Engineer: The target is a bacterial PadR-family transcription regulator, with this sequence: MTQSQLDKIRLELRRGVLVLAVLASLKEAHYGYSLRKQLNDNGIEIDEGTLYPLIRRLAEQGLLDSEWQQGEGRERRYYQLSASGHSLLGQLTDEWQQLNGALSNLLGVKPEETA

The starting nanobody, numbered sequentially, is: QVQLVESGGGLVQAGGTLKLSCAASGSLSDNADMAWYRQAPGKQRELVASIFLDIFTKYADSVKGRFTISKDNAENTLYLRMNSLKPEDTAVYYCKAVQDSEYYSYDYWGQGTQVTVSS

Predicted complex (target, then binder):
Amino acid sequence: MTQSQLDKIRLELRRGVLVLAVLASLKEAHYGYSLRKQLNDNGIEIDEGTLYPLIRRLAEQGLLDSEWQQGEGRERRYYQLSASGHSLLGQLTDEWQQLNGALSNLLGVKPEETA
Amino acid sequence: QVQLVESGGGLVQAGGTLKLSCAASGSLSDNADMAWYRQAPGKQRELVASIFLDIFTKYADSVKGRFTISKDNAENTLYLRMNSLKPEDTAVYYCKAVQDSEYYSYDYWGQGTQVTVSS
Repeated sequence: MTQSQLDKIRLELRRGVLVLAVLASLKEAHYGYSLRKQLNDNGIEIDEGTLYPLIRRLAEQGLLDSEWQQGEGRERRYYQLSASGHSLLGQLTDEWQQLNGALSNLLGVKPEETA
Repeated sequence: QVQLVESGGGLVQAGGTLKLSCAASGSLSDNADMAWYRQAPGKQRELVASIFLDIFTKYADSVKGRFTISKDNAENTLYLRMNSLKPEDTAVYYCKAVQDSEYYSYDYWGQGTQVTVSS
């Protein structure tokens, strides 16, 4: 396997969780920088060139509501999930839970840190 | 800086097939929002197809079912496969990429590639 093939596989893996991660973070209102910071702080690395188009596309699909508010000393556009956004988040959360369980079994890793 | 270079245009008979390519170089995001536009003589530039994350795709009504947009994210190369070409598809086809950040937003355009469909 070439390094280019490896990089492509890694990109596809990371892309598979970006929408879920953004929707999960937007259960609370965020503007661009605060959302990116929250994602990075939780180990979900995303650049501006990916995040802003994703926010725009989700909003165009009716999955986000937005409004202008005073944030960090200036007016900023805040986003949060719409009703449709919450529904999609629920569906993707269910899908993720199934995948996480299946992958944990195949990898031999038990997610039960409290058991 | 971002540079976009289109290729694959040419002369084709009606009903034919072409595949356009757009190579992106420079500092464009791996997951950049990209699109194909076209401009026929005497007409306004119009969206043909757009793609983001291989999830969000949009096609002009006039090309649905005939054209397919795709992107190789690892190579930052955008494609447009055009099937069942019609004389009405004759235009200069332009690649567009959007680079956004918190502080700026830029549209980058290629130089265009001519597609001519003969009847």

Analyst: All structures and binding outcomes here are computed predictions, not measurements.

Engineer: What happens when the binder's CDR2 changes phenylalanine 52 to arginine, aspartate 54 to asparagine and phenylalanine 56 to valine?

Analyst: It comes out far behind the starting design in the prediction, with no reliable placement. Originally, both rings lie against target Leu54 and Arg57, and binder Asp54 pairs with target Arg15. Losing hydrophobic cover and a salt bridge together may be too much.

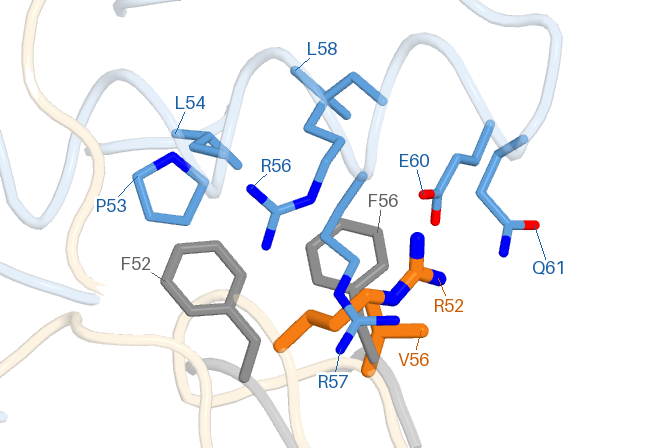
Phenylalanine 52 to arginine and phenylalanine 56 to valine, overlaid on the earlier pose near target Leu54 and Arg57, with old side chains gray, new ones orange and target residues blue. These views use one predicted model apiece and draw its polar contacts as dashes; some don't hold up in repeat predictions, and the text doesn't count them.

Engineer: Next, asparagine 31 to aspartate, isoleucine 51 to serine and tyrosine 103 to arginine?

Analyst: Far behind in the prediction, without a dependable pose. In CDR1, Asn31 hydrogen-bonds to target Arg15, while the other two original residues only graze the target. This step cannot separate their effects.

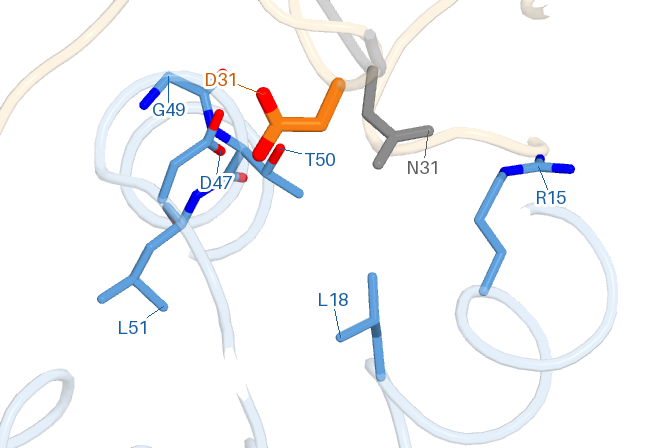
Asparagine 31 to aspartate, overlaid on the earlier pose near target Arg15 and Thr50.

Engineer: Phenylalanine 52 to tryptophan, with isoleucine 55 to histidine?

Analyst: The pair falls far behind in the prediction, and its placement is uncertain. Binder Phe52 sits against target Pro53, Leu54 and Arg57, where a larger ring might not fit. Binder Ile55 only brushes target Val19.

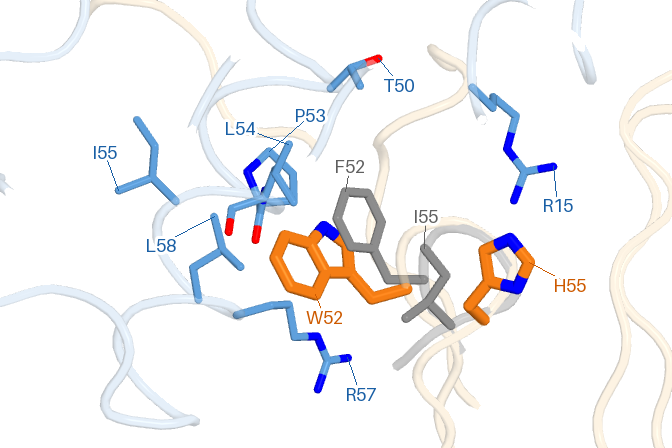
Phenylalanine 52 to tryptophan and isoleucine 55 to histidine, overlaid on the earlier pose near target Pro53, Leu54 and Arg57.

Engineer: And phenylalanine 52 to methionine alone?

Analyst: That lands far behind in the prediction, with no settled pose. Methionine is hydrophobic but flexible, which suggests this patch of target helix needs the flat ring's shape.

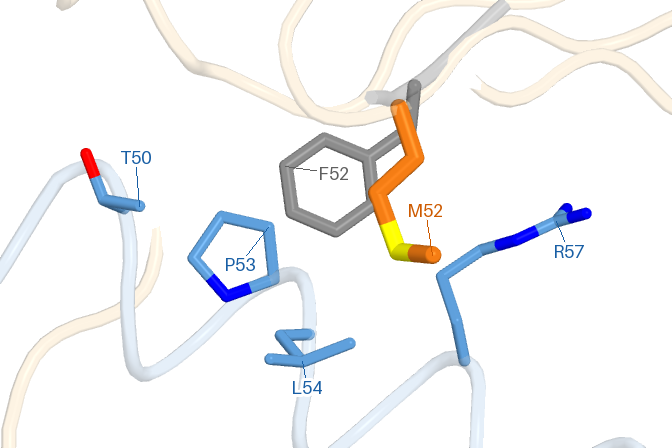
Phenylalanine 52 to methionine, near target Pro53, Leu54 and Arg57.

Engineer: How about asparagine 31 to threonine, serine 50 to alanine and serine 101 to leucine?

Analyst: The prediction puts it far behind, with no trustworthy placement. The edits remove side chains that hydrogen-bond to target Arg15 and Arg57, and put a greasy one where serine touches target Glu48. Any could contribute.

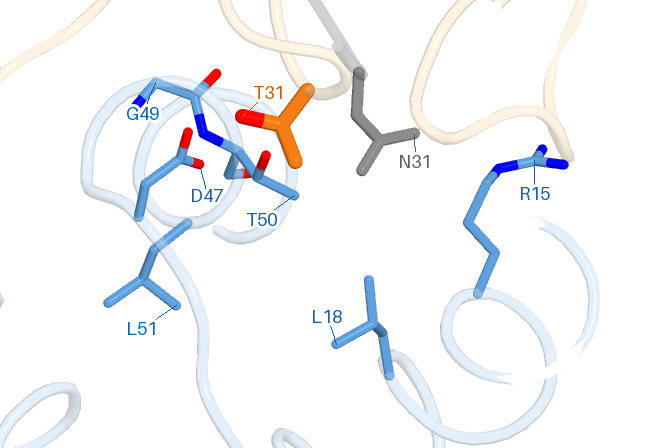
Asparagine 31 to threonine, overlaid on the earlier pose near target Arg15 and Thr50.

Engineer: In CDR3, serine 101 to threonine and glutamate 102 to tryptophan?

Analyst: This comes out ahead in the prediction and becomes the current lead. Thr101 keeps the contact with target Glu48. Binder Glu102 pairs with target Arg76 but sits near the like-charged Glu48, whereas Trp102 nestles against target Gly32, Glu48, Leu51 and Tyr52. Added packing and less repulsion plausibly help, though neither edit is isolated.

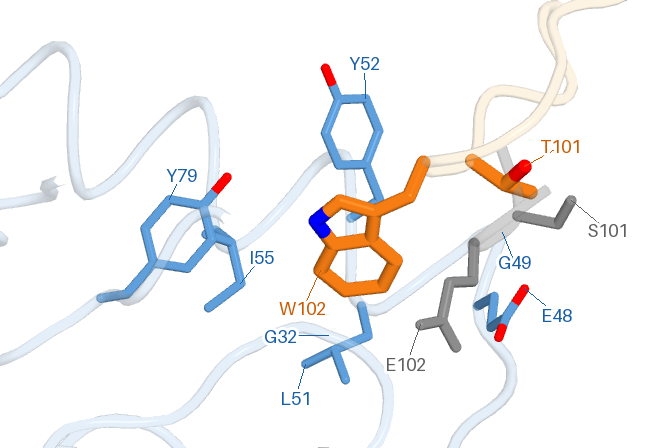
Glutamate 102 to tryptophan and serine 101 to threonine, near target Glu48, Leu51 and Tyr52.

Engineer: From there, tyrosine 103 to asparagine?

Analyst: It drops far behind the current lead in the prediction, lacking a reliable pose. Binder Tyr103 rests against target Glu48, a modest contact that hardly explains so large a loss.

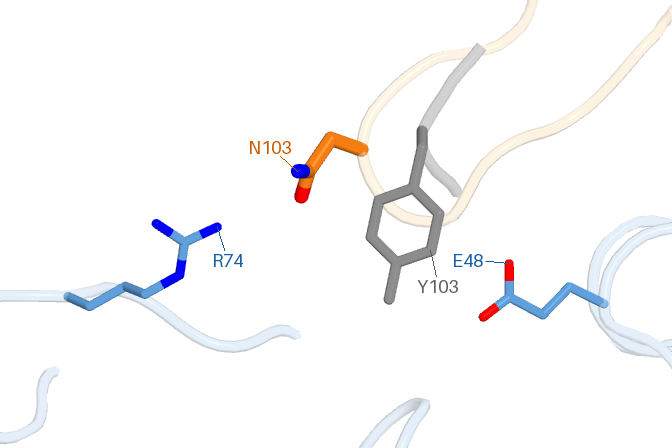
Tyrosine 103 to asparagine, near target Glu48 and Arg74.

Engineer: What about aspartate 33 to glutamate, phenylalanine 56 to tryptophan and aspartate 100 to glutamate?

Analyst: Together they come out ahead in the prediction, giving a new current lead. The longer acids preserve the salt bridges: Glu33 with target Arg56 and Arg57, Glu100 with Arg56. Binder Trp56 still covers target Leu54, Arg57, Leu58 and Gln61, and adds a hydrogen bond to Gln61. That may help, but the credit stays shared.

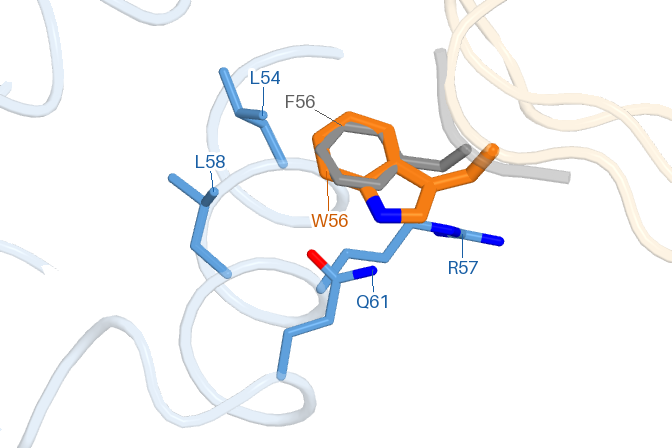
Phenylalanine 56 to tryptophan, near target Leu54, Arg57, Leu58 and Gln61.

Engineer: Serine 29 to proline, plus tryptophan 102 to arginine?

Analyst: The variant is behind in the prediction. Proline loses the serine's hydrogen bond to target Asp47. Arg102 retains contact with target Tyr52 but leaves Gly32 and Leu51, and approaches the like-charged Arg76. Both edits could cost something.

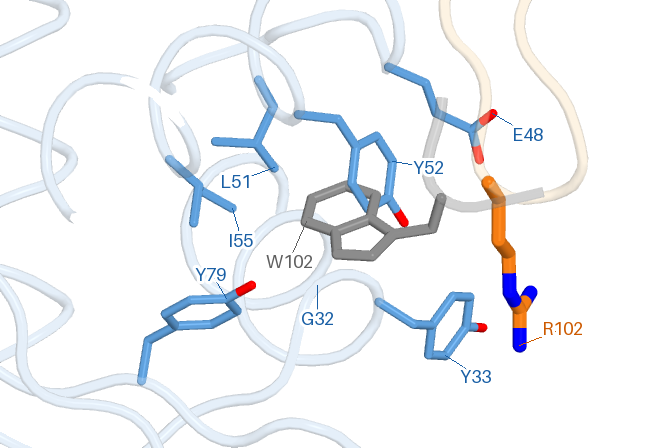
Tryptophan 102 to arginine, near target Tyr33, Glu48 and Tyr52.

Engineer: Phenylalanine 52 to tyrosine and tyrosine 103 to phenylalanine?

Analyst: The swap finishes behind in the prediction. Binder Tyr52 keeps the ring contacts and adds hydrogen bonds to the backbone of target Thr50 and Leu54, while either ring at 103 merely skims target Glu48. The contacts don't explain the decline.

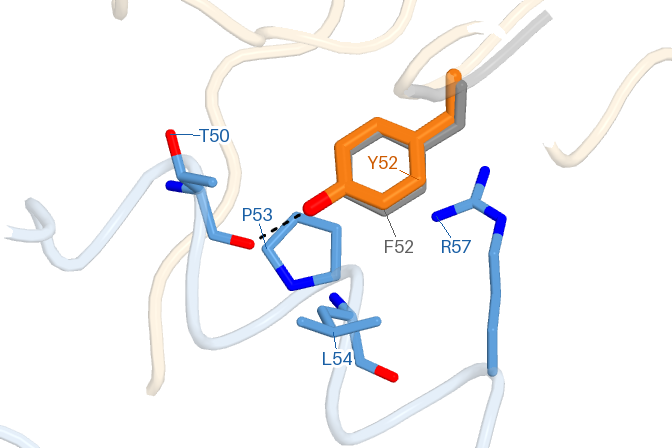
Phenylalanine 52 to tyrosine, near target Thr50, Pro53, Leu54 and Arg57.

Engineer: Asparagine 31 to aspartate, tryptophan 102 to arginine and tyrosine 106 to isoleucine?

Analyst: Far behind in the prediction. Asp31 and Arg102 form salt bridges with target Arg15 and Glu48, but the tryptophan's contacts with target Gly32 and Leu51 disappear. Binder position 106 makes no lasting contact either way. The new charge pairs apparently fail to compensate.

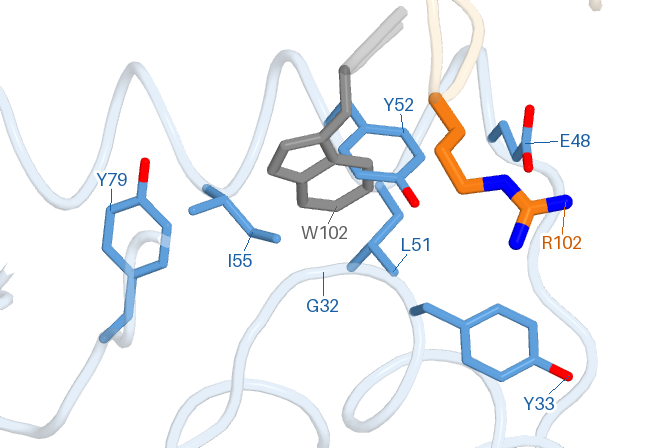
Tryptophan 102 to arginine, near target Gly32, Glu48 and Leu51.

Engineer: Aspartate 54 to leucine with threonine 101 to glutamine?

Analyst: In the prediction, it trails far behind. Gln101 still touches target Glu48, but binder Leu54 makes no steady contact. Losing the aspartate's salt bridge to target Arg15 is a likely cost, even with its repulsion from target Glu12 gone.

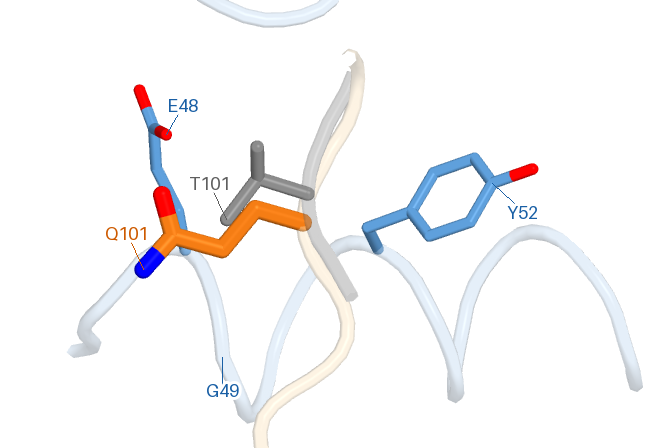
Threonine 101 to glutamine, near target Glu48, Gly49 and Tyr52.

Engineer: What does asparagine 31 to aspartate do by itself?

Analyst: It comes out far behind in the prediction, with no dependable placement. Asn31 hydrogen-bonds to target Arg15 and Thr50. An acid looks suited to arginine, but it cannot donate hydrogen bonds and is costlier to strip of water, which may matter here.

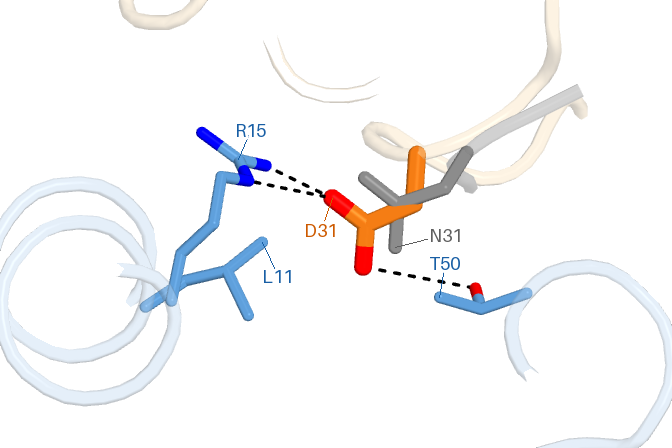
Asparagine 31 to aspartate, near target Leu11, Arg15 and Thr50.

Engineer: And glutamine 99 to tyrosine?

Analyst: That moves ahead in the prediction and becomes the current lead. In CDR3, Gln99 has no lasting target contact, whereas Tyr99 lies against target Gly49 and hydrogen-bonds to Asp47. Glycine's lack of a side chain probably lets the ring approach closely.

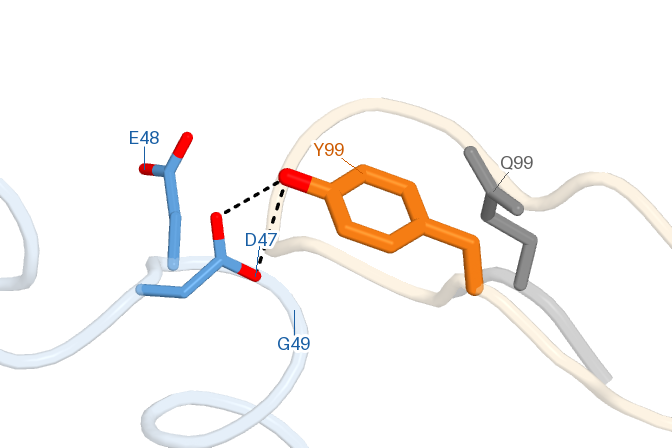
Glutamine 99 to tyrosine, near target Asp47, Glu48 and Gly49.

Engineer: Serine 29 to asparagine and leucine 53 to valine?

Analyst: The prediction leaves it far behind, and the binder shifts position. Ser29's hydrogen bond to target Thr50 gives way to a faint contact with Gly49. Binder residue 53 loses its backbone hydrogen bond to target Arg15 and meets Arg56 instead. Either edit might drive the shift.

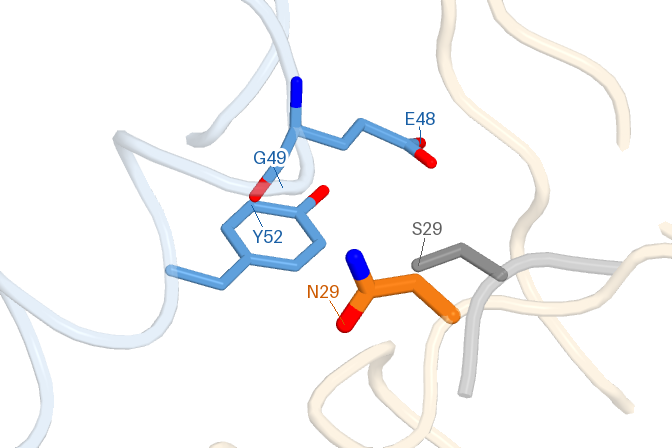
Serine 29 to asparagine near target Glu48, Gly49 and Tyr52, with the old binder overlaid on the new pose.

Engineer: Asparagine 31 to aspartate together with tryptophan 102 to arginine?

Analyst: They come out far behind in the prediction. Salt bridges again form with target Arg15 and Glu48, but the tryptophan's contacts with target Gly32, Leu51, Ile55 and Tyr79 vanish, including a hydrogen bond to Tyr79. Since Asp31 falls far behind even alone, the arginine's share is unclear.

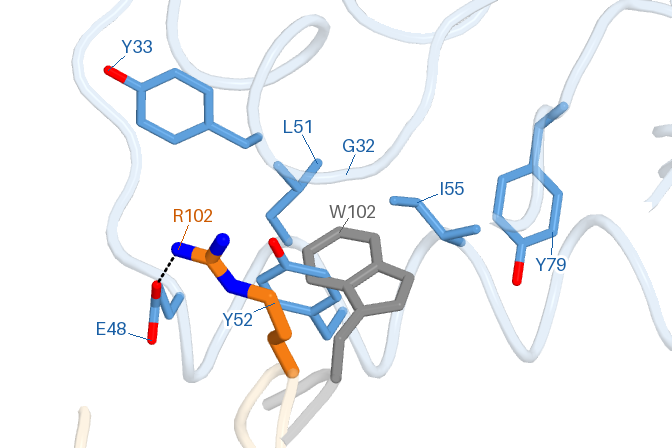
Tryptophan 102 to arginine, near target Leu51, Ile55 and Tyr79.

Engineer: Which design is best overall?

Analyst: The current lead, carrying Glu33, Trp56, Tyr99, Glu100, Thr101 and Trp102. It is far ahead of the start in the prediction, though its modelled interface is only moderately confident. Its sequence is: QVQLVESGGGLVQAGGTLKLSCAASGSLSDNAEMAWYRQAPGKQRELVASIFLDIWTKYADSVKGRFTISKDNAENTLYLRMNSLKPEDTAVYYCKAVYETWYYSYDYWGQGTQVTVSS

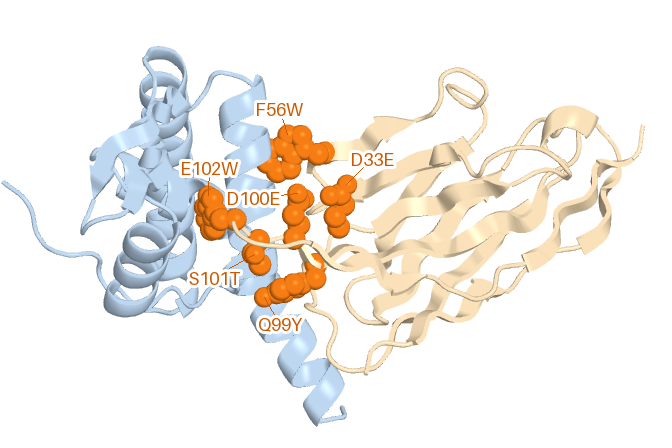
The whole final complex, with the target pale blue, the binder pale orange and side chains differing from the start as orange spheres.

Engineer: So what does this target want from a binder?

Analyst: The predictions favor aromatic rings supported by acids. Binder Phe52 and Trp56 cover the target helix around Leu54 and Arg57, Trp102 fits against target Leu51, Tyr52 and Tyr79, and Tyr99 reaches target Asp47 and Gly49. Acids at binder positions 33 and 100 meet target Arg56, with 33 also reaching Arg57. Target Arg15 pairs with binder Asp54 and neutral Asn31, while small polar residues at binder positions 29 and 101 contact target Thr50 and Glu48.

The predictions disfavor methionine at binder position 52, aspartate at 31 and asparagine at 103. Other replacements at 52, and arginine at 102, also fall behind, though only in combinations. An extra salt bridge or hydrogen bond does not guarantee better predicted binding.